Client: I want to learn what makes a binder better against this target, a DUF4406 domain-containing protein from Prevotellaceae. The target sequence is: MRNKKTRKARVYISGPMSGRTKKDYMLHFHRIEQLIRESDEQPVNPTRMWGILQPLFERIPYKYQVILDCLFLASCDEICLLKGHESSRGCALEKEVARWLNLRFCYE
The starting binder is an antibody Fv, numbered sequentially along each chain: VH: QVQLQQWGAGLLKPSETLSLTCGVYGESVDKIFLSWVRQPPGKRLEWIGEILYPDLADYHPSLKSRVTISLDMSKNQFSLNLTSVTAADTAVYFCARPPSKSQEGVEPWGQGTLVTVSS VL: DIQMTQSPSFVSASVGDRVTITCRASQGITRYLAWYQQKPGKAPKLVIYAATKLISGVPSRFSGSGSGTEFTLTISSLQPEDFATYYCQHLLPDSSFGQGTKLEIK

Structure prediction before any mutation:
Amino acid sequence: MRNKKTRKARVYISGPMSGRTKKDYMLHFHRIEQLIRESDEQPVNPTRMWGILQPLFERIPYKYQVILDCLFLASCDEICLLKGHESSRGCALEKEVARWLNLRFCYE
Amino acid sequence: QVQLQQWGAGLLKPSETLSLTCGVYGESVDKIFLSWVRQPPGKRLEWIGEILYPDLADYHPSLKSRVTISLDMSKNQFSLNLTSVTAADTAVYFCARPPSKSQEGVEPWGQGTLVTVSS
Amino acid sequence: DIQMTQSPSFVSASVGDRVTITCRASQGITRYLAWYQQKPGKAPKLVIYAATKLISGVPSRFSGSGSGTEFTLTISSLQPEDFATYYCQHLLPDSSFGQGTKLEIK
Repeated sequence: MRNKKTRKARVYISGPMSGRTKKDYMLHFHRIEQLIRESDEQPVNPTRMWGILQPLFERIPYKYQVILDCLFLASCDEICLLKGHESSRGCALEKEVARWLNLRFCYE
Repeated sequence: QVQLQQWGAGLLKPSETLSLTCGVYGESVDKIFLSWVRQPPGKRLEWIGEILYPDLADYHPSLKSRVTISLDMSKNQFSLNLTSVTAADTAVYFCARPPSKSQEGVEPWGQGTLVTVSS
Repeated sequence: DIQMTQSPSFVSASVGDRVTITCRASQGITRYLAWYQQKPGKAPKLVIYAATKLISGVPSRFSGSGSGTEFTLTISSLQPEDFATYYCQHLLPDSSFGQGTKLEIK
């Protein structure tokens, strides 16, 4: 028996940040976030999903940031991989977690 | 609801610069992607490019060297410039929002502008 | 550069017929694919977004399906108001349109 409202698919955005300016990767993630939202889906954007805690979160070592972000990934139905993900260590970890969780994969 | 109105010169000579402007009503240009699409007479739709505030733009590779899309925040408008036009650039030009659920009940495409490049 | 190819280019069909239009990409693309209906002299009208999702106000006889390289638009029972040219558009990584399918009603 189906609920009147179907839960929106939650789509995690995974892409490179290291070696890029903050402005560059935030605009890139924002473009994909907008497309997901406009497609009646729920984006999960690691550049801003911590809300007011985001600046504090960004001060911890990057490897712990990626691990903590994977907790959000566990709540998702799909991972969307941005261009450049192949050379990103953070994306590599997120991809392995997503595989283990049997998430759907979407490539930019 | 979002509405798009467009304007600009419709008759050009070869080598001139095509310049069109699209006014956005009901939503700020810094909140959405905005695109230009053209349709040559009797031919298919051709995506030209898109822009997201402040300056994230992506263009069709075949037009990239000649096209610029820009935003004017003070007037809530965005524009298309296409340099060095030829007869092949004759088309109806549309400004548009990307496809989304937010297009319900309102068609967020501009009315279209026929641009003719005379020989 | 991703090329989108639609088939067939023309369809002539009667009211009540089932019509299927196919859009094929030159390489794998995302589900972020739209279908448009365009009548002469008008701007295109969105019918399907995200490959399968129907825009509110569009009749339920329209449906979309597909993934990877092949996507379809199906009209289950053709009506006179459905004559038009139909286009697909992919949105990632770049954007381009198919060449269109003209649907004529007998």
How does it sit?

Consultant: Mostly against a target helix, in the modelled complex. Heavy-chain Glu50 forms a salt bridge with target Arg31, while heavy-chain Phe33, Leu52 and Leu56 lie against the same stretch, touching Leu27, His30, Arg31 and Gln34 between them. Heavy-chain Arg97 and Lys101 pair with target Glu38 and Asp40. On the light chain, Arg31 pairs with target Glu41 and Glu78, Tyr32 covers Leu35, and Lys53 reaches Ser39, Asp40 and Glu41. Bear in mind that both the structures and the verdicts on binding are computed; nothing here has been measured.

Client: Start with heavy-chain Phe33 to Tyr. Phe33 is in the first heavy-chain loop, against target Arg31 and Gln34. Might this variant be expected to bind the target more poorly?

Consultant: Yes, poorer binding is expected, so the starting design remains the current lead. The predicted pose is too uncertain to read new contacts. Tyr keeps the ring but adds a polar hydroxyl, which may be unwelcome where the plain ring was packing.

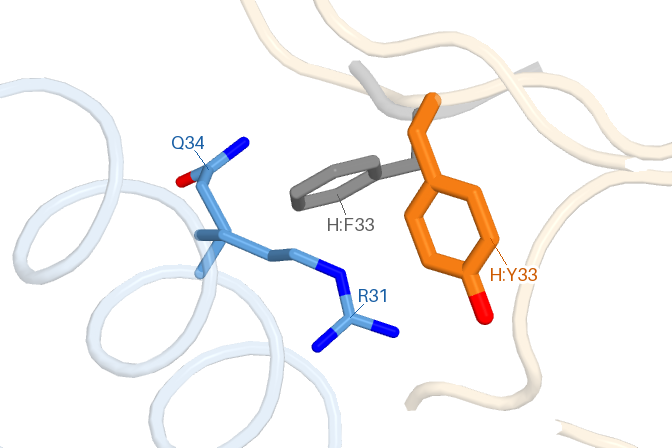
Heavy-chain Phe33 to Tyr laid onto the earlier design's pose, with the old side chain in gray, the new one in orange and target Arg31 and Gln34 in blue. The close-ups each come from a single predicted structure, whose polar contacts are dashed; the text goes by what most predictions agree on, which may be fewer bonds.

Client: Next, three swaps together: heavy-chain Tyr53 to Leu, light-chain Tyr32 to Phe and light-chain Leu91 to Ile. Heavy-chain Tyr53 only grazes target Leu27, and light-chain Leu91 lightly meets Arg31 and Leu35. Light-chain Tyr32 does more, packing against Leu35, Ser39 and Glu41 and hydrogen-bonding to Glu41. What happens to binding of the target when the binder carries all three?

Consultant: Binding probably deteriorates, and the current lead stands. No dependable pose emerges, so the new contacts are unknown. One possible factor is that Phe at light-chain 32 gives up the hydroxyl and brings no polar group to replace it, but the three swaps can't be separated.

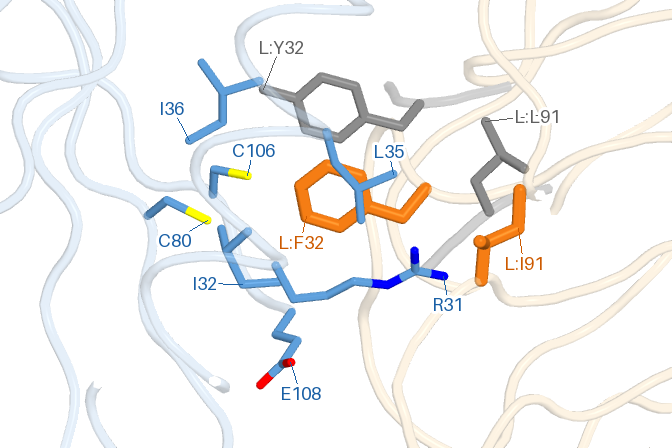
Light-chain Tyr32 to Phe and Leu91 to Ile, with target Arg31, Ile32, Leu35, Ile36, Cys80, Cys106 and Glu108.

Client: Now heavy-chain Ser102 to Asn with light-chain Ala50 to Pro. Ser102 has slight contact with target Glu38, and Ala50 with Ser39. After these swaps, does the binder bind the target more or less avidly?

Consultant: Apparently neither; predicted binding looks unchanged, and the current lead is kept as it was. Asn102 makes light contact with Glu38 and Asp40, and Pro50 still only brushes Ser39. Elsewhere, heavy-chain Phe33 gains a backbone hydrogen bond to Gln34, while light-chain Lys53 loses its salt bridge with Glu41. Gains and losses may roughly cancel, as one might expect from swaps at the margins.

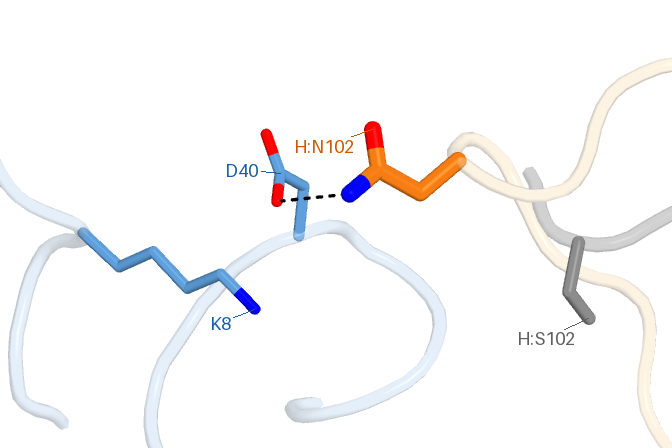
Heavy-chain Ser102 to Asn, with the old binder laid onto the new pose and target Lys8 and Asp40 shown.

Client: Take heavy-chain Ile32 to Leu alone. Ile32 neighbors Phe33 and makes minor contact with target Gln34. Does the variant represent an improvement in binding to the target?

Consultant: No, a regression, by the predictions, so the swap is dropped. The new pose can't be trusted in detail. Leu is as greasy as Ile and the same size, differing only in where it branches, so shape may matter here. The weak original contact doesn't really explain the result.

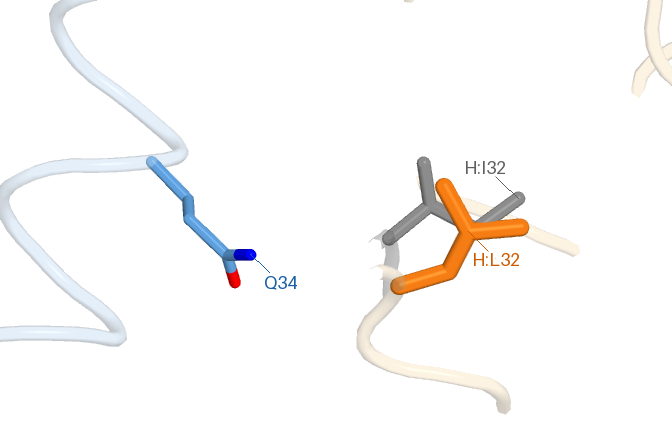
Heavy-chain Ile32 to Leu beside target Gln34.

Client: Another triple: heavy-chain Tyr53 to Ile, heavy-chain Leu56 to Glu and light-chain Ala50 to Asn. Leu56, in the second heavy-chain loop, packs against target Leu27 and Arg31. Tyr53 and Ala50 have only slight contacts, with Leu27 and Ser39 respectively. Might this variant be expected to bind the target more poorly?

Consultant: Yes, weaker binding is predicted, and the current lead is unchanged. Again the model gives no reliable contacts. Glu56 could in principle attract Arg31, but it sacrifices a greasy side chain beside Leu27, which may be the greater cost. The other two swaps could also contribute.

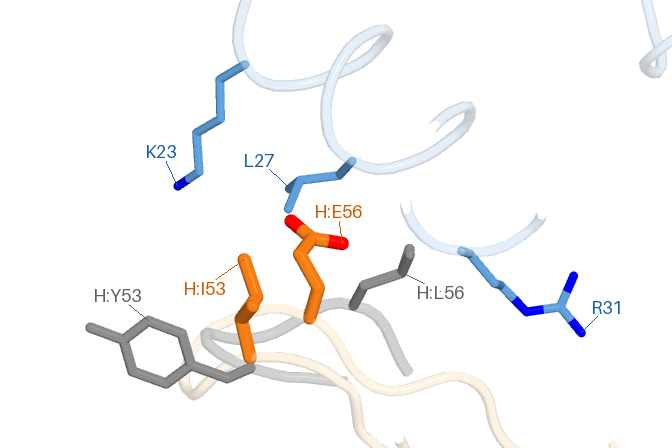
Heavy-chain Leu56 to Glu and Tyr53 to Ile, with target Lys23, Leu27 and Arg31.

Client: What about heavy-chain Leu52 to Tyr with light-chain Tyr32 to Trp? Leu52 rests on target His30 and Arg31; light-chain Tyr32 still has its packing on Leu35, Ser39 and Glu41 and its hydrogen bond to Glu41. What happens to binding of the target when the binder carries both?

Consultant: Binding probably improves. Both swaps are carried forward in a new current lead. Heavy-chain Tyr52 packs on His30, and light-chain Trp32 on Leu35 and Ile36. Heavy-chain Phe33 also gains contact with Leu27, though light-chain Lys53 loses its salt bridge with Glu41. Broader aromatic surface is a plausible reason, but the pair can't be split.

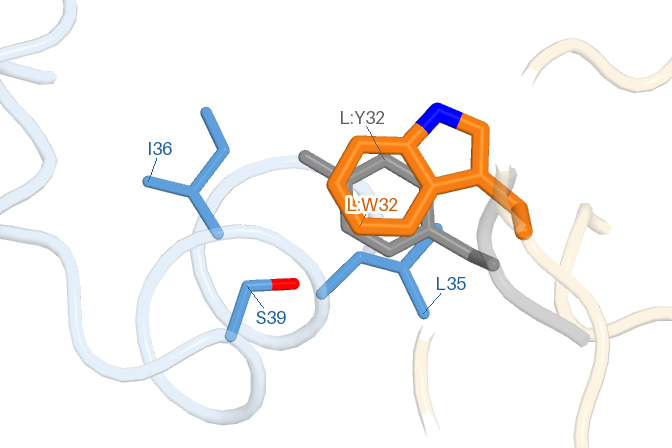
Light-chain Tyr32 to Trp, with the old binder laid onto the new pose and target Leu35, Ile36 and Ser39 shown.

Client: On that lead, try heavy-chain Ala57 to Ser, heavy-chain Pro99 to Leu and light-chain Ser95 to Pro. Ala57 lies near target Leu27 and Pro99 near Glu38, both with slight contact; Ser95 has no lasting contact. After these swaps, does the binder bind the target more or less avidly?

Consultant: Less avidly, it seems from the predictions, so none is kept. Yet Leu99 now packs on target Leu35, Ser57 stays close to Leu27, and Pro95 still touches nothing consistently. The contacts don't account for the decline.

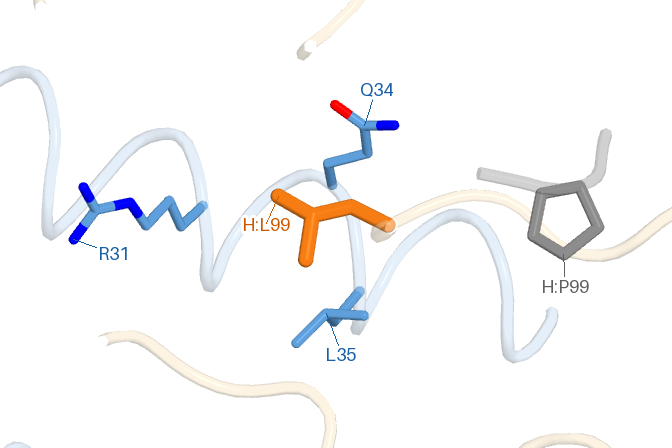
Heavy-chain Pro99 to Leu, with the old binder laid onto the new pose and target Arg31, Gln34 and Leu35 shown.

Client: Then light-chain Trp32 to Phe with light-chain Lys53 to Arg. Trp32 covers target Leu35 and Ile36, while Lys53 packs on Ser39 and hydrogen-bonds to its backbone. Does this variant represent an improvement in binding to the target?

Consultant: No, a large regression is predicted, and the lead keeps Trp32 and Lys53. The pose is too unsettled to show what the new residues touch. Phe is smaller than Trp and lacks its polar ring nitrogen, which may hurt. Arg53 keeps the positive charge but is bulkier, and its share of the loss is unclear.

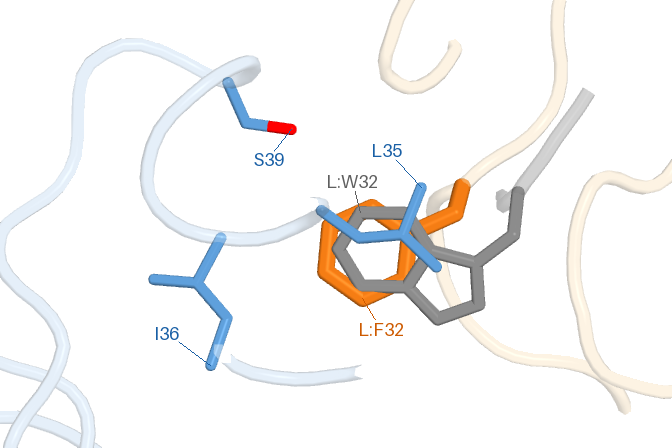
Light-chain Trp32 to Phe, with target Leu35, Ile36 and Ser39.

Client: Back to heavy-chain Phe33, this time to Leu, alongside heavy-chain Asp55 to Glu. In the current lead Phe33 packs against target Leu27, His30, Arg31 and Gln34; Asp55 is just within reach of Lys23. Might this variant be expected to bind the target more poorly?

Consultant: Yes, much poorer binding is expected, and the lead stays put. There is no trustworthy pose to compare. Leu33 is greasy but lacks the flat aromatic ring that covered those four residues, a likely factor. Glu55 preserves the negative charge, though its longer side chain could still matter.

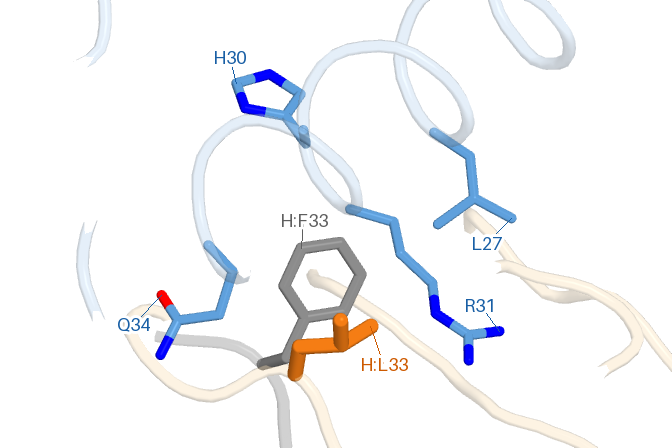
Heavy-chain Phe33 to Leu, with target Leu27, His30, Arg31 and Gln34.

Client: Now light-chain Arg31 to Leu and light-chain Lys53 to Tyr. Arg31 forms a salt bridge with target Glu41, and Lys53 holds the backbone of Ser39. What happens to binding of the target when the binder carries these swaps?

Consultant: Binding probably deteriorates sharply, so both are rejected. The contacts can't be read with confidence. Both swaps remove a positive charge near acidic Glu41, which plausibly weakens the attraction, but neither can be blamed individually.

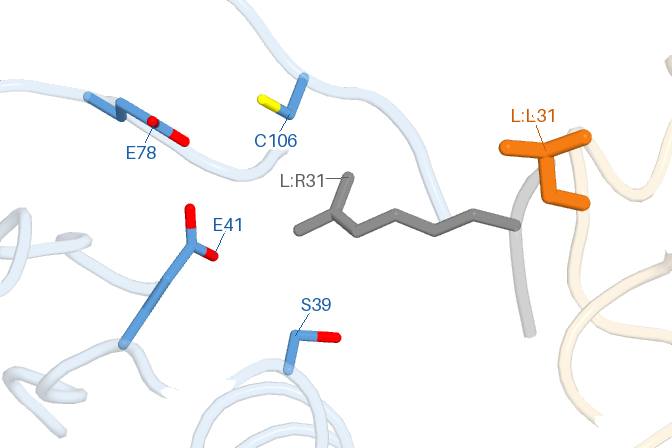
Light-chain Arg31 to Leu, with target Ser39, Glu41, Glu78 and Cys106.

Client: Consider three light-chain swaps: Thr30 to Ser, Arg31 to Lys and Ser95 to Pro. Thr30 is loosely placed by target Tyr107, Arg31 has its salt bridge with Glu41, and Ser95 has no stable contact. After these swaps, does the binder bind the target more or less avidly?

Consultant: More avidly, it seems from the predictions. All three join the current lead. Ser30 hydrogen-bonds to the backbone of Tyr107, Lys31 preserves the salt bridge with Glu41, and Pro95 comes lightly near Arg31. The added hydrogen bond with the charge retained may help, though the credit can't be divided.

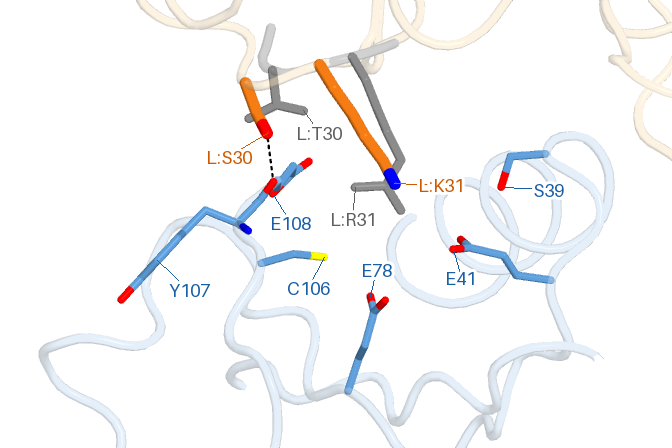
Light-chain Arg31 to Lys and Thr30 to Ser, with target Ser39, Glu41, Glu78, Cys106, Tyr107 and Glu108.

Client: Does heavy-chain Tyr52 back to Leu, with heavy-chain Pro98 to His, represent an improvement in binding to the target? Tyr52 now packs on target His30 and hydrogen-bonds to Arg48; Pro98 packs on Gln34.

Consultant: No, the predicted regression is large, and the lead retains Tyr52 and Pro98. Leu52 still packs on His30 but has no hydroxyl to hydrogen-bond with Arg48. His98 stays against Gln34 and even gains a hydrogen bond to Arg31. Losing the Arg48 bond is the likelier cost, but the paired swaps leave that open.

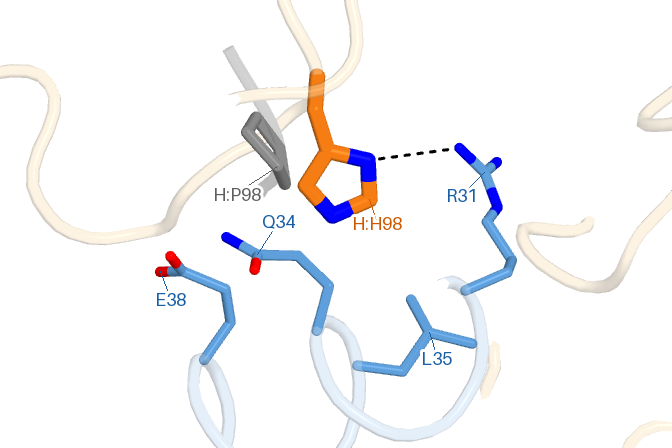
Heavy-chain Pro98 to His, with target Arg31, Gln34, Leu35 and Glu38.

Client: A single swap now: light-chain Pro93 to Leu, in the third light-chain loop. Pro93 packs on target Arg31. Might this variant be expected to bind the target more poorly?

Consultant: No; it should bind better, according to the predictions, and Leu93 enters the current lead. It packs on Leu27 and His28 as well as Arg31. With nothing else changed, the gain belongs to this swap, probably because the larger greasy side chain covers more of the helix.

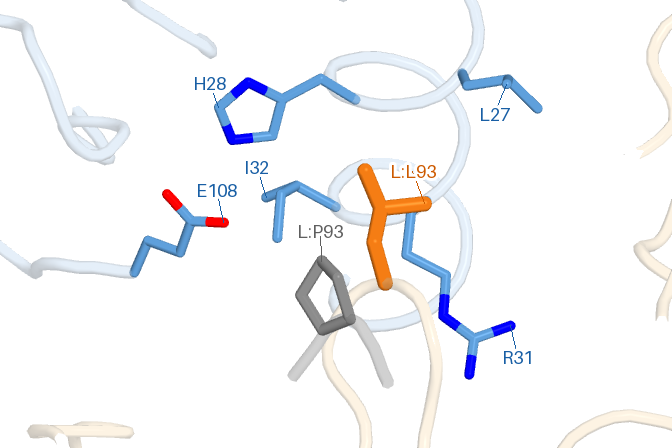
Light-chain Pro93 to Leu, with target Leu27, His28, Arg31, Ile32 and Glu108.

Client: And light-chain Leu93 to Lys, combined with heavy-chain Arg97 to Met? Leu93 has that packing on Leu27, His28 and Arg31, and Arg97 its salt bridge with Glu38. What happens to binding of the target when the binder carries both?

Consultant: Binding probably deteriorates, so the lead is unchanged. Neither Lys93 nor Met97 keeps a steady contact with the target. Heavy-chain Asp55 does gain a salt bridge with Lys23, evidently without compensating. Lys93 places a positive charge near Arg31, and Met97 cannot pair with Glu38; either could be responsible.

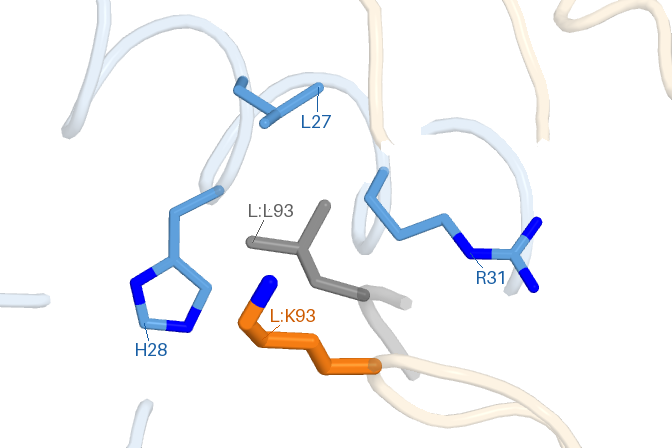
Light-chain Leu93 to Lys, with target Leu27, His28 and Arg31.

Client: Finally for the light chain, Trp32 to Tyr with Leu92 to Thr. Trp32 packs on target Leu35 and Glu108 and hydrogen-bonds to the backbone of Tyr107. Leu92 packs on Glu108, and its backbone hydrogen-bonds to Arg31. After these swaps, does the binder bind the target more or less avidly?

Consultant: Less avidly, it seems from the predictions, and neither swap is adopted. Tyr32 keeps only the packing on Leu35, and Thr92 has just faint contacts. Light-chain Tyr49 also loses its hydrogen bond to the backbone of Leu35. The smaller side chains at 32 and 92 probably cover the target less well, but their effects are not separated.

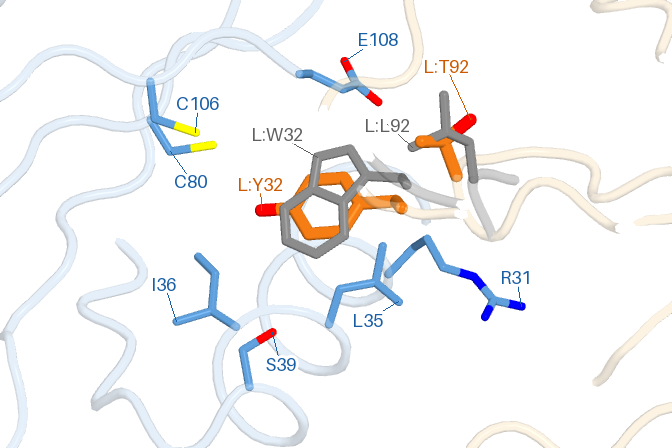
Light-chain Trp32 to Tyr and Leu92 to Thr, with target Arg31, Leu35, Ile36, Ser39, Cys80, Cys106 and Glu108.

Client: So which design comes out on top?

Consultant: The one with heavy-chain Leu52 to Tyr and light-chain Thr30 to Ser, Arg31 to Lys, Tyr32 to Trp, Pro93 to Leu and Ser95 to Pro. Its predicted binding is far better than the starting design's. Whether it truly binds is unknown. The sequence is: VH: QVQLQQWGAGLLKPSETLSLTCGVYGESVDKIFLSWVRQPPGKRLEWIGEIYYPDLADYHPSLKSRVTISLDMSKNQFSLNLTSVTAADTAVYFCARPPSKSQEGVEPWGQGTLVTVSS VL: DIQMTQSPSFVSASVGDRVTITCRASQGISKWLAWYQQKPGKAPKLVIYAATKLISGVPSRFSGSGSGTEFTLTISSLQPEDFATYYCQHLLLDPSFGQGTKLEIK

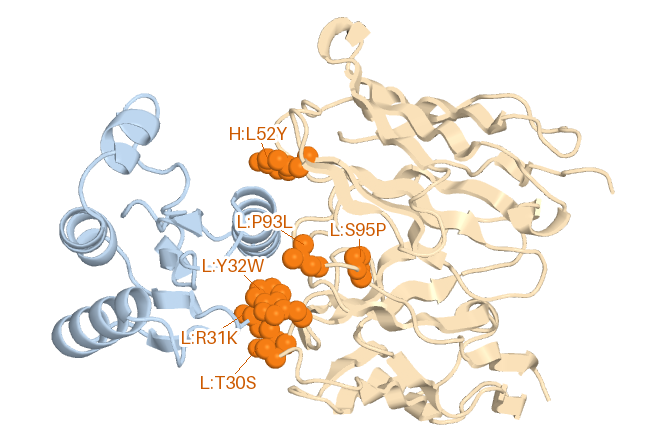
The whole final complex, with the target in pale blue, the binder in pale orange and the side chains that differ from the start as orange spheres.

Client: What does this target want from a binder?

Consultant: The predictions favor greasy and aromatic cover over the helix, framed by charge pairs. At heavy-chain 33, keep Phe: Tyr alone is predicted to be worse, and Leu fares badly in company. Keep Ile at heavy-chain 32, where even Leu is disfavored. At heavy-chain 52, Tyr looks best, packing on His30 and reaching Arg48, though it was always changed with a partner.

On the light chain, position 32 favors Trp over Tyr and Phe, again only in combinations. Position 93 wants a greasy side chain, with Leu clearly preferred to Pro; Lys there is doubtful.

For charge, keep a positive residue at light-chain 31 to face Glu41; Lys serves, while Leu appears in a much weaker pair. Retaining light-chain Lys53 and heavy-chain Arg97, which faces Glu38, is prudent, though neither was tested alone. Heavy-chain Glu50 pairs with Arg31 but was never varied, so its importance is only inferred.

Avoid trimming the aromatic residues, removing positive charge opposite Glu38 and Glu41, or adding it beside Arg31. And don't judge by new contacts alone: heavy-chain Leu99 and His98 each gained one in variants predicted to bind worse.